An arginine on a helix of the bacterial competence protein ComEA stands out at this binding site, where all three binding loops (CDRs) of the starting nanobody meet it.

Target: MRSPFVFLLLSLCFLGSAEAREKLDCPEQININTADFDGFRCLKGVGKKRAEALLQYRAEHGPFVSPMGVAAVLGEKLALRLRYRLQVGN

Starting nanobody: QVQLQESGGGLVQAGGSLRLSCAASGNIGSIYLRGWYRQAPGKEREFVAGIFWDGSIFYADSVKGRFTISRDNAKNTVYLQMNSLKPEDTAVYYCAVLIVSRPRSDDITSYWGQGTQVTVSS

This is the structural model for those sequences.
């Protein structure tokens, strides 16, 4: 084994990568009553802040009655853009 | 093309009621949301209440329990029943519709009525 200097330089290359994690394994339909944080982040336009807001809203108000109920958190335009990705399940 | 005809605004004392109407004509089959917005002097326009194409209804927190949105599909008309009015409800109220040109499109176009003044005096 040569100098630890070589491993330090290689470690810098790895540490310099701030790439985001790979894409979530996302289903086409998201059940908004069972989704966790990562589940909500499958929805285009729903990042960390909106996913946390959806979780909090559901905890405070109970299960969504309809898919468009997300408009209370996401607003009407984003809810409409997502309309085919949302379900309430059983 | 969608045309909107609003009515029902006016002056009312605090605690009173008003009913706004908005009739839609033209290409109404593309409407995915019918709603009411309001704008008070010096403030940004804000959402009040809406009905989605599937019949789902939602309200702004500030009006829940006091305002009721409803529709008459035969007349292509939505109503906003405003009860227990407060001076802070004073605003120009706008009827709006959100249109999606194709069932799977993300393109959303808004059409707005002319606005109707609601003034609530104490």
């Amino acid at each position: 084994m040569r100098s630890p200097f070589v491993f330090l330089l290689l470690s810098l290359c790895f540490l310099g990568s701030a790439e985001a994690r790979e894409k979530l394994d996302c289903p086409e339909q998201i059940n908004i009553n069972t989704a966790d944080f990562d589940g909500f982040r499958c929805l285009k336009g729903v990042g960390k802040k909106r996913a946390e807001a959806l979780l909090q809203y559901r905890a405070e108000h109970g299960p969504f009655v309809s898919p468009m109920g997300v408009a209370a958190v996401l607003g009407e335009k984003l809810a409409l853009r997502l309309r085919y990705r949302l379900q309430v399940g059983n | 093309q969608v045309q909107l005809q609003e009515s029902g605004g006016g002056l009312v004392q605090a605690g009173g009621s008003l009913r706004l109407s908005c009739a839609a004509s033209g290409n109404i089959g593309s409407i995915y949301l019918r709603g009411w917005y309001r704008q008070a002097p010096g403030k940004e326009r804000e959402f009040v209440a809406g009905i989605f194409w599937d019949g789902s209804i939602f309200y702004a927190d500030s009006v829940k329990g006091r305002f009721t949105i409803s529709r008459d599909n035969a007349k292509n008309t939505v109503y906003l029943q405003m009860n227990s009015l407060k001076p802070e409800d004073t605003a120009v109220y706008y009827c709006a519709v959100l249109i999606v040109s194709r069932p799977r499109s993300d393109d959303i176009t808004s059409y707005w009525g002319q606005g109707t003044q609601v003034t609530v005096s104490s």

That residue is the target's Arg83. Nearby, the binder's Phe52 and Trp53 cover target Met68 and Leu80, and its framework Tyr37 hydrogen-bonds to target Glu76. Numbering is sequential along each chain rather than by an antibody scheme. All structures and binding effects here are computed, not measured, and may be mistaken.

## Candidate 1

S56N in CDR2 with R104T in CDR3 is predicted to weaken binding greatly. Ser56 originally hydrogen-bonds to target Ser66 and touches Met68, while Arg104 lies against target Tyr84. The candidate has no reliable pose, so the loss cannot be traced to either the larger amide or the shorter threonine.

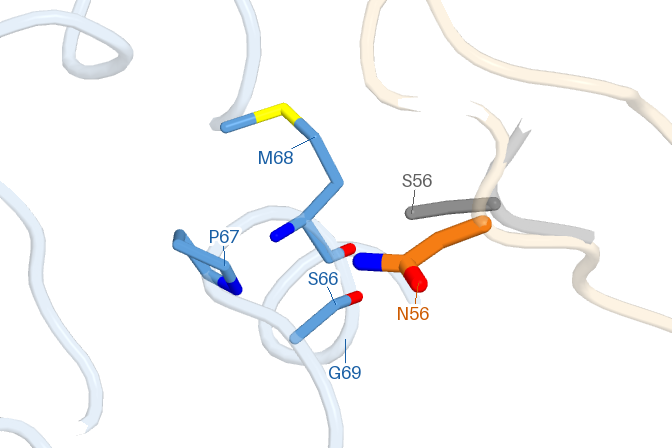
S56N beside target Ser66 and Met68, with the old side chain gray, the new one orange and target residues blue. Throughout, dashed lines are the polar contacts of just the one model drawn; the discussion ignores those that don't recur across predictions.

## Candidate 2

With F52L and P103Y, predicted affinity is far lower than at the start. The Phe52 ring in CDR2 spans target Met68, Ala71, Glu76 and Leu80, and Pro103 in CDR3 makes a backbone hydrogen bond to Arg83. Leucine may cover that patch less well, but no dependable structure emerges and the two effects cannot be separated.

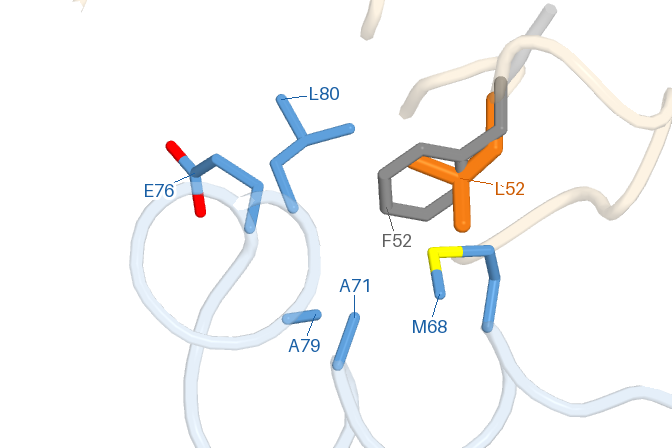
F52L among target Met68, Ala71, Glu76 and Leu80.

## Candidate 3

P103K alone underperforms the start by a wide margin in silico. Proline's backbone hydrogen bond to target Arg83 gives way to an uncertain binding mode. Lysine brings a positive charge close to that arginine and frees a constrained backbone, either of which could be costly.

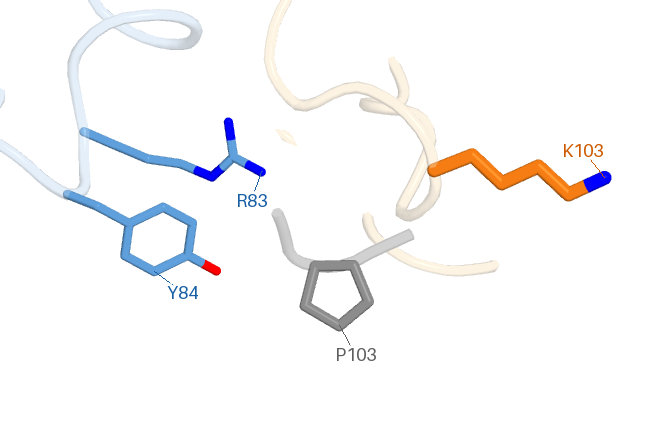
P103K near target Arg83 and Tyr84.

## Candidate 4

R102D with P103E is predicted to strengthen binding. Arg102 only grazes target Arg83, whereas Asp102 makes a backbone hydrogen bond to it. Glu103 keeps proline's backbone bond to Arg83, adds one to target Tyr84 and rests against that ring.

An acidic CDR3 plausibly sits more easily beside this arginine-rich helix, which would also fit the P103K result, though neither substitution can be credited alone. Both enter the working design.

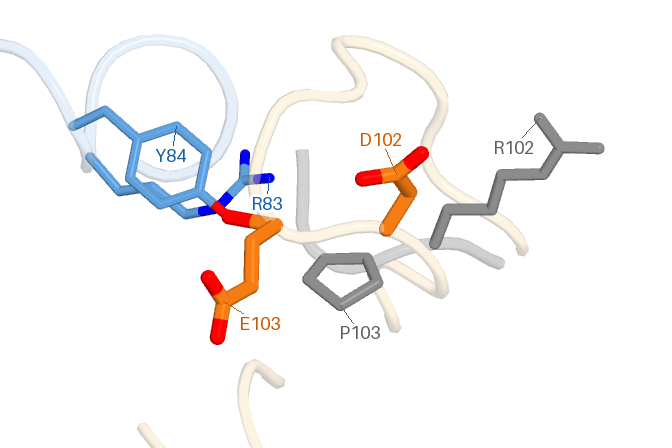
R102D and P103E with target Arg83 and Tyr84.

## Candidate 5

For S105A with I108R, both in CDR3, the predicted effect is strongly negative. In the working design, Ser105 has a backbone hydrogen bond to target Arg83, and Ile108 nestles against target Lys77, Leu80 and Arg81. The candidate cannot be placed with confidence, but repulsion between the new arginine and those basic residues is a reasonable guess.

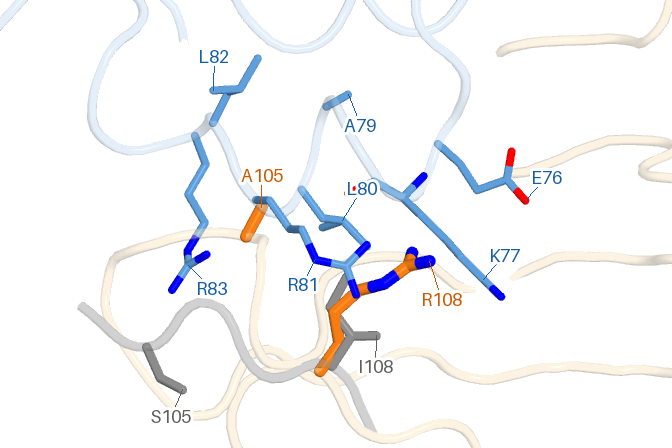
S105A and I108R along target Lys77, Leu80, Arg81 and Arg83.

## Candidate 6

F52Y with the reversion E103P gives much lower predicted affinity. Tyrosine adds a hydroxyl to a ring that lies on the largely nonpolar patch around target Met68 and Leu80, and proline removes the glutamate that leans on target Tyr84. Either could hurt, and no trustworthy pose distinguishes them.

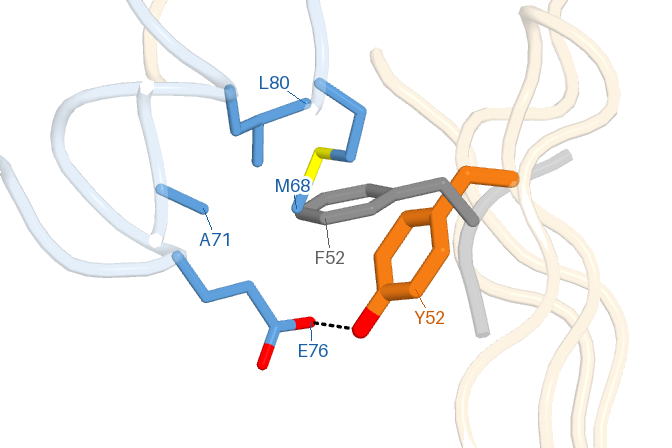
F52Y facing target Met68, Ala71, Glu76 and Leu80.

## Candidate 7

D54Q and S105R together are predicted to weaken binding sharply. Asp54 in CDR2 only brushes target Ser66 and Met68, while Ser105 has its backbone bond to Arg83. The new contacts are unresolved. Both substitutions make the binder more positive, which may suit this basic surface poorly.

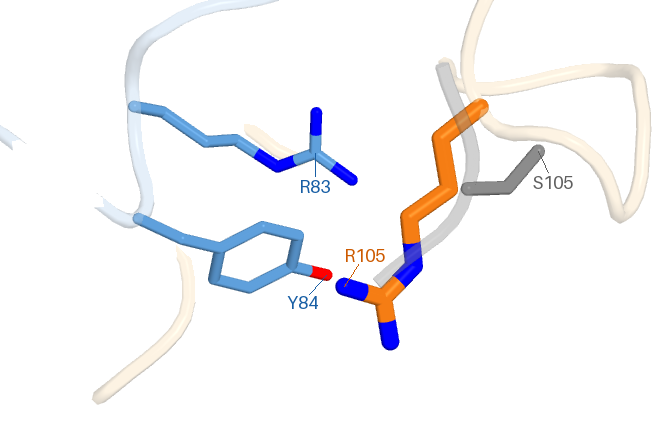
S105R next to target Arg83 and Tyr84.

## Candidate 8

The pair S56D and E103Q heavily underperforms the working design in silico. It replaces the serine that hydrogen-bonds to target Ser66 and neutralizes the glutamate beside target Arg83 and Tyr84, leaving no convincing pose. Net charge is unchanged, which suggests that the location of an acidic group matters.

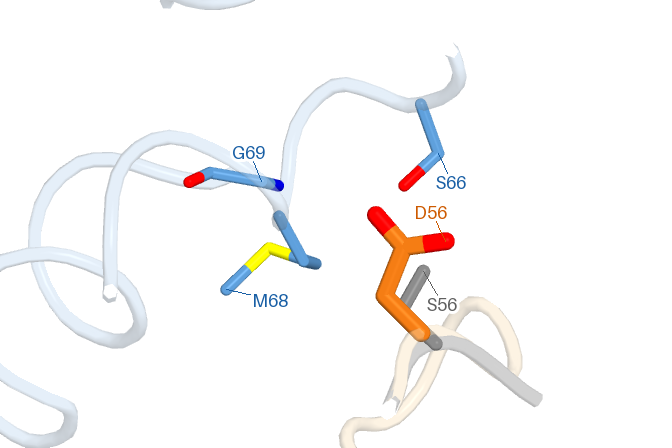
S56D by target Ser66, Met68 and Gly69.

## Candidate 9

Predicted affinity is far lower with S101D and R104Y in CDR3. Ser101 has no stable target contact in the working design, but Arg104 now forms a salt bridge with target Glu28 as well as lying on Tyr84. Tyrosine cannot supply that charge pairing, although without a credible pose Asp101 may be equally responsible.

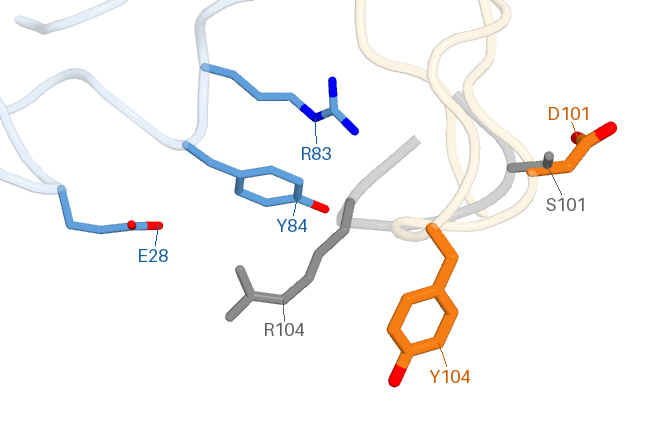
S101D and R104Y with target Glu28, Arg83 and Tyr84.

## Candidate 10

Combining L33R with F52L has a large negative predicted effect. Leu33 in CDR1 rests on target Glu76, which Phe52 also covers. Arginine might in principle pair with that glutamate, yet no well-defined complex results. Adding a long charged chain while removing the ring may disrupt their shared packing.

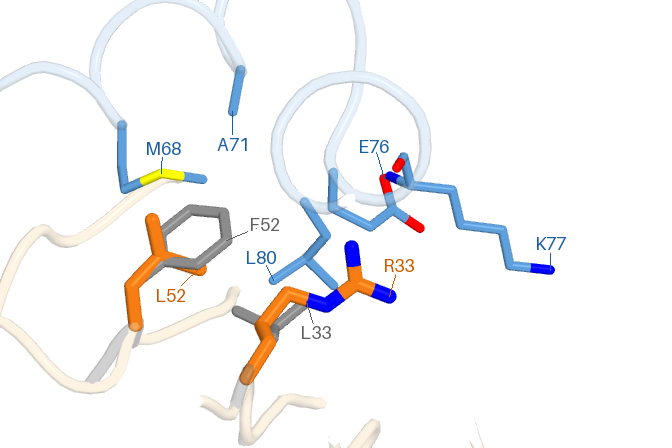
L33R and F52L around target Met68, Glu76 and Leu80.

## Candidate 11

L33Y with D102Y is predicted to weaken binding severely. Bulky rings replace the leucine against target Glu76 and the aspartate with a backbone bond to target Arg83. Their placement is uncertain, so crowding and the loss of a helpful negative charge remain only possibilities.

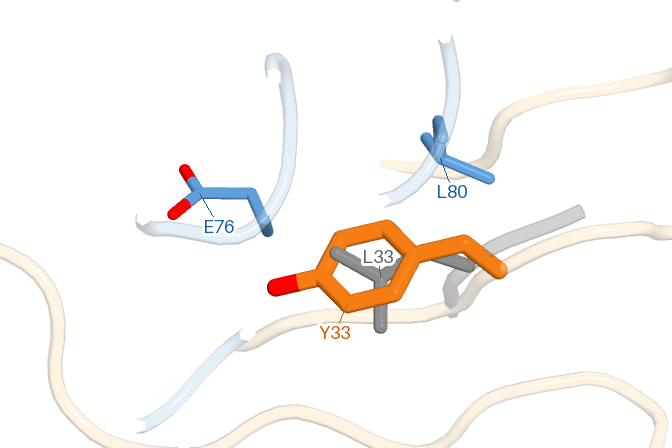
L33Y beside target Glu76 and Leu80.

## Candidate 12

In silico, I31L with F52R greatly underperforms the working design. The nanobody adopts a different pose. In CDR1, Ile31 touches target Arg83 but Leu31 finds no lasting partner, and Arg52 meets target Val88 instead of the Met68 and Leu80 patch. A charged side chain probably suits that nonpolar patch poorly, though F52R is not tested alone.

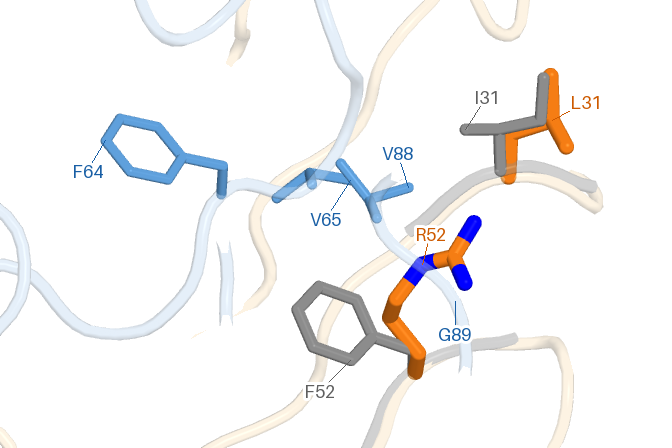
I31L and F52R with target Phe64, Val65, Val88 and Gly89.

## Candidate 13

The predicted effect of D54S with R104Y is strongly negative. Asp54 has only marginal contact with target Ser66 and Met68, whereas Arg104 engages target Glu28 and Tyr84. As in candidate 9, the binder has no settled placement. The shared tyrosine is a natural suspect, but each time it comes with another substitution.

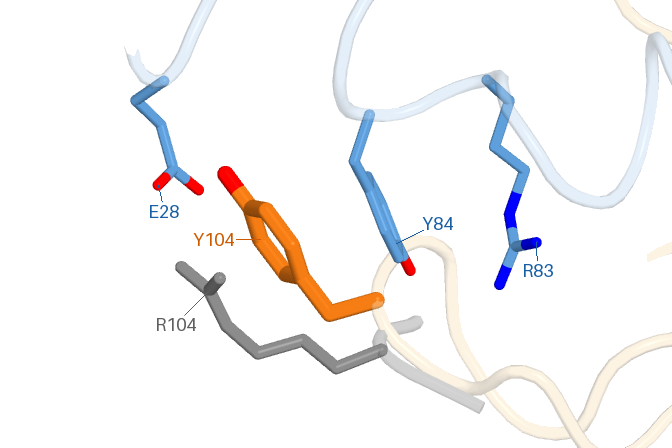
R104Y near target Glu28, Arg83 and Tyr84.

## Candidate 14

With L33N and L98R, predicted affinity is much lower. Leu33 sits against target Glu76, and Leu98 in CDR3 against target Lys77 and Leu80. No reliable new contacts can be read, but both substitutions sacrifice nonpolar surface, and Arg98 would likely bring a positive charge near Lys77.

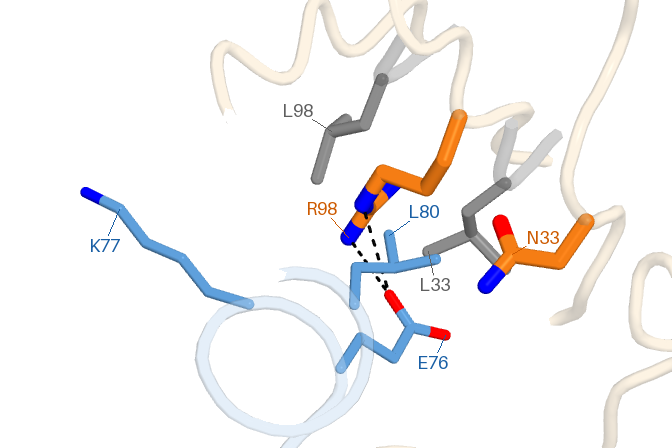
L33N and L98R at target Glu76, Lys77 and Leu80.

## Candidate 15

With Y32N and D54E, predicted affinity is higher. Tyr32 in CDR1 hardly reaches target Leu80 in the working design, and Asn32 makes no consistent contact. Glu54, a methylene longer than aspartate, turns a glancing approach into a hydrogen bond to target Ser66 and packing against Met68. Extra reach is a plausible explanation, although Asn32 may contribute. Both are carried forward.

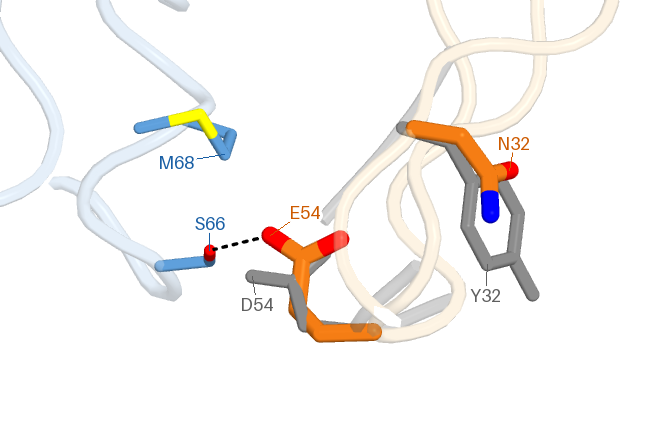
Y32N and D54E with target Ser66 and Met68.

## Candidate 16

F58V alone outperforms the working design in silico. Phe58 in CDR2 touches target Ala71 and Ala72, while valine keeps only Ala71. Elsewhere, the binder's Leu33 gains target Leu80, Glu54 hydrogen-bonds to the backbone of target Met68, and Ser56 settles against that methionine. The smaller side chain seems to let its neighbours fit more closely. Val58 joins the working design.

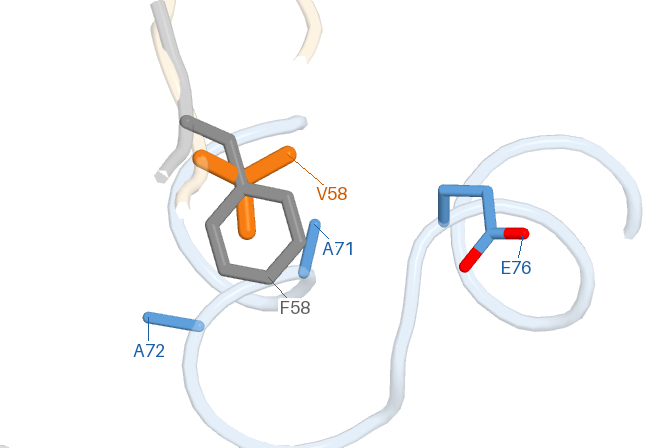
F58V beside target Ala71, Ala72 and Glu76.

## Candidate 17

The reversions E54D and V58F are predicted to weaken binding greatly. Asp54 still touches target Met68 but loses the hydrogen bonds to its backbone and to Ser66. Phe58 regains target Ala72, yet the binder's Leu33 and Tyr37 lose their packing on Leu80 and Glu76 respectively, and Ser101 loses a backbone bond to Arg83. A shorter acid and a bulkier neighbour together appear to unsettle the wider interface.

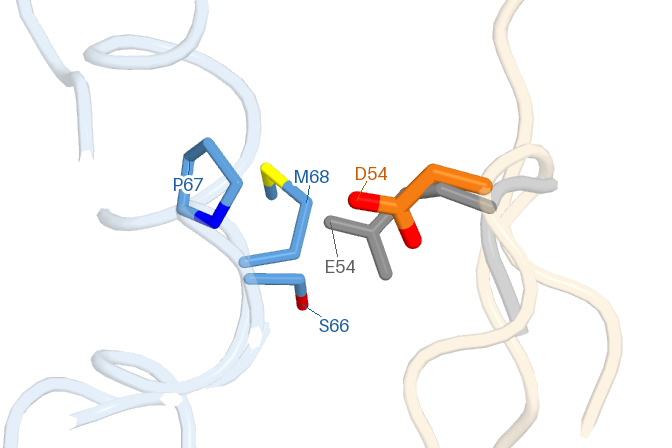
E54D by target Ser66, Pro67 and Met68.

## Candidate 18

For R104I alone, the predicted effect is negative. Arginine's salt bridge with target Glu28 and its packing on Glu28 and Tyr84 vanish, and isoleucine makes no steady contact. The binder's Glu103 picks up packing on Tyr84, but the same Leu33, Tyr37 and Ser101 contacts are lost as in candidate 17. This suggests that length and positive charge are useful here.

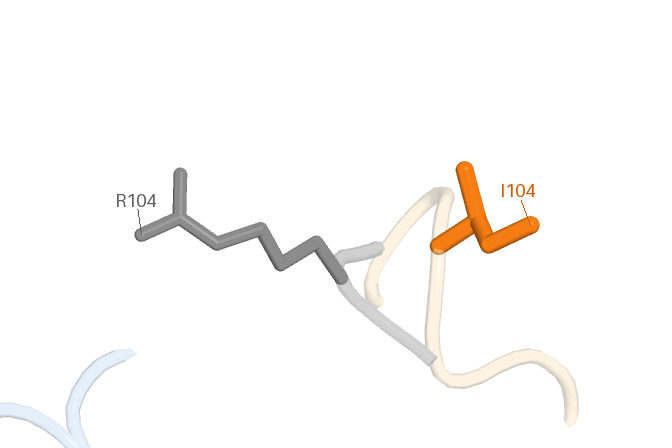
R104I, with no target residue close enough to be drawn.

## What the target favors

The best design overall is candidate 16, which carries Y32N, D54E, F58V, R102D and P103E. It has a confidently modelled interface and far higher predicted affinity than the start.

Final nanobody: QVQLQESGGGLVQAGGSLRLSCAASGNIGSINLRGWYRQAPGKEREFVAGIFWEGSIVYADSVKGRFTISRDNAKNTVYLQMNSLKPEDTAVYYCAVLIVSDERSDDITSYWGQGTQVTVSS

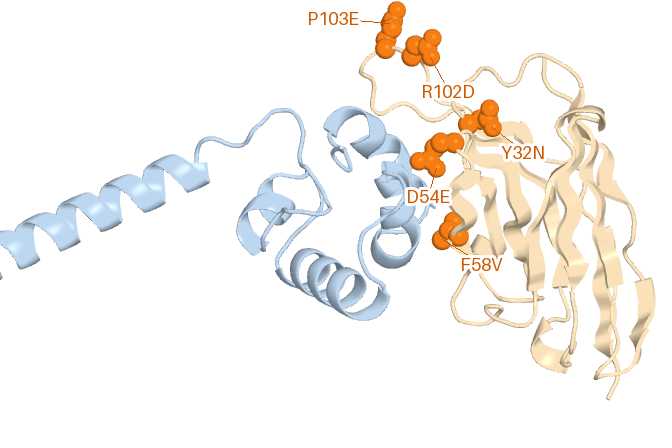
The whole final complex, with the target pale blue, the binder pale orange and side chains that differ from the start as orange spheres.

The predictions favor a nonpolar core over target Met68, Ala71 and Leu80, supplied by the binder's aromatic Phe52 and Trp53 and aliphatic Leu33, Leu98, Val100 and Ile108, with Tyr37 hydrogen-bonding to target Glu76. In CDR2, they favor a glutamate at 54 that reaches target Ser66 and the Met68 backbone, a serine at 56 and a compact valine at 58.

In CDR3, they favor backbone hydrogen bonds to target Arg83 and Tyr84, with acidic residues at 102 and 103. The binder's Arg104 pairs with target Glu28, and its Asp106 with target Lys44. The clearest things to avoid are lysine at 103, isoleucine at 104 and phenylalanine at 58. Paired substitutions also argue, less directly, against replacing Phe52, making the core polar or adding positive charge opposite target Lys77, Arg81 and Arg83.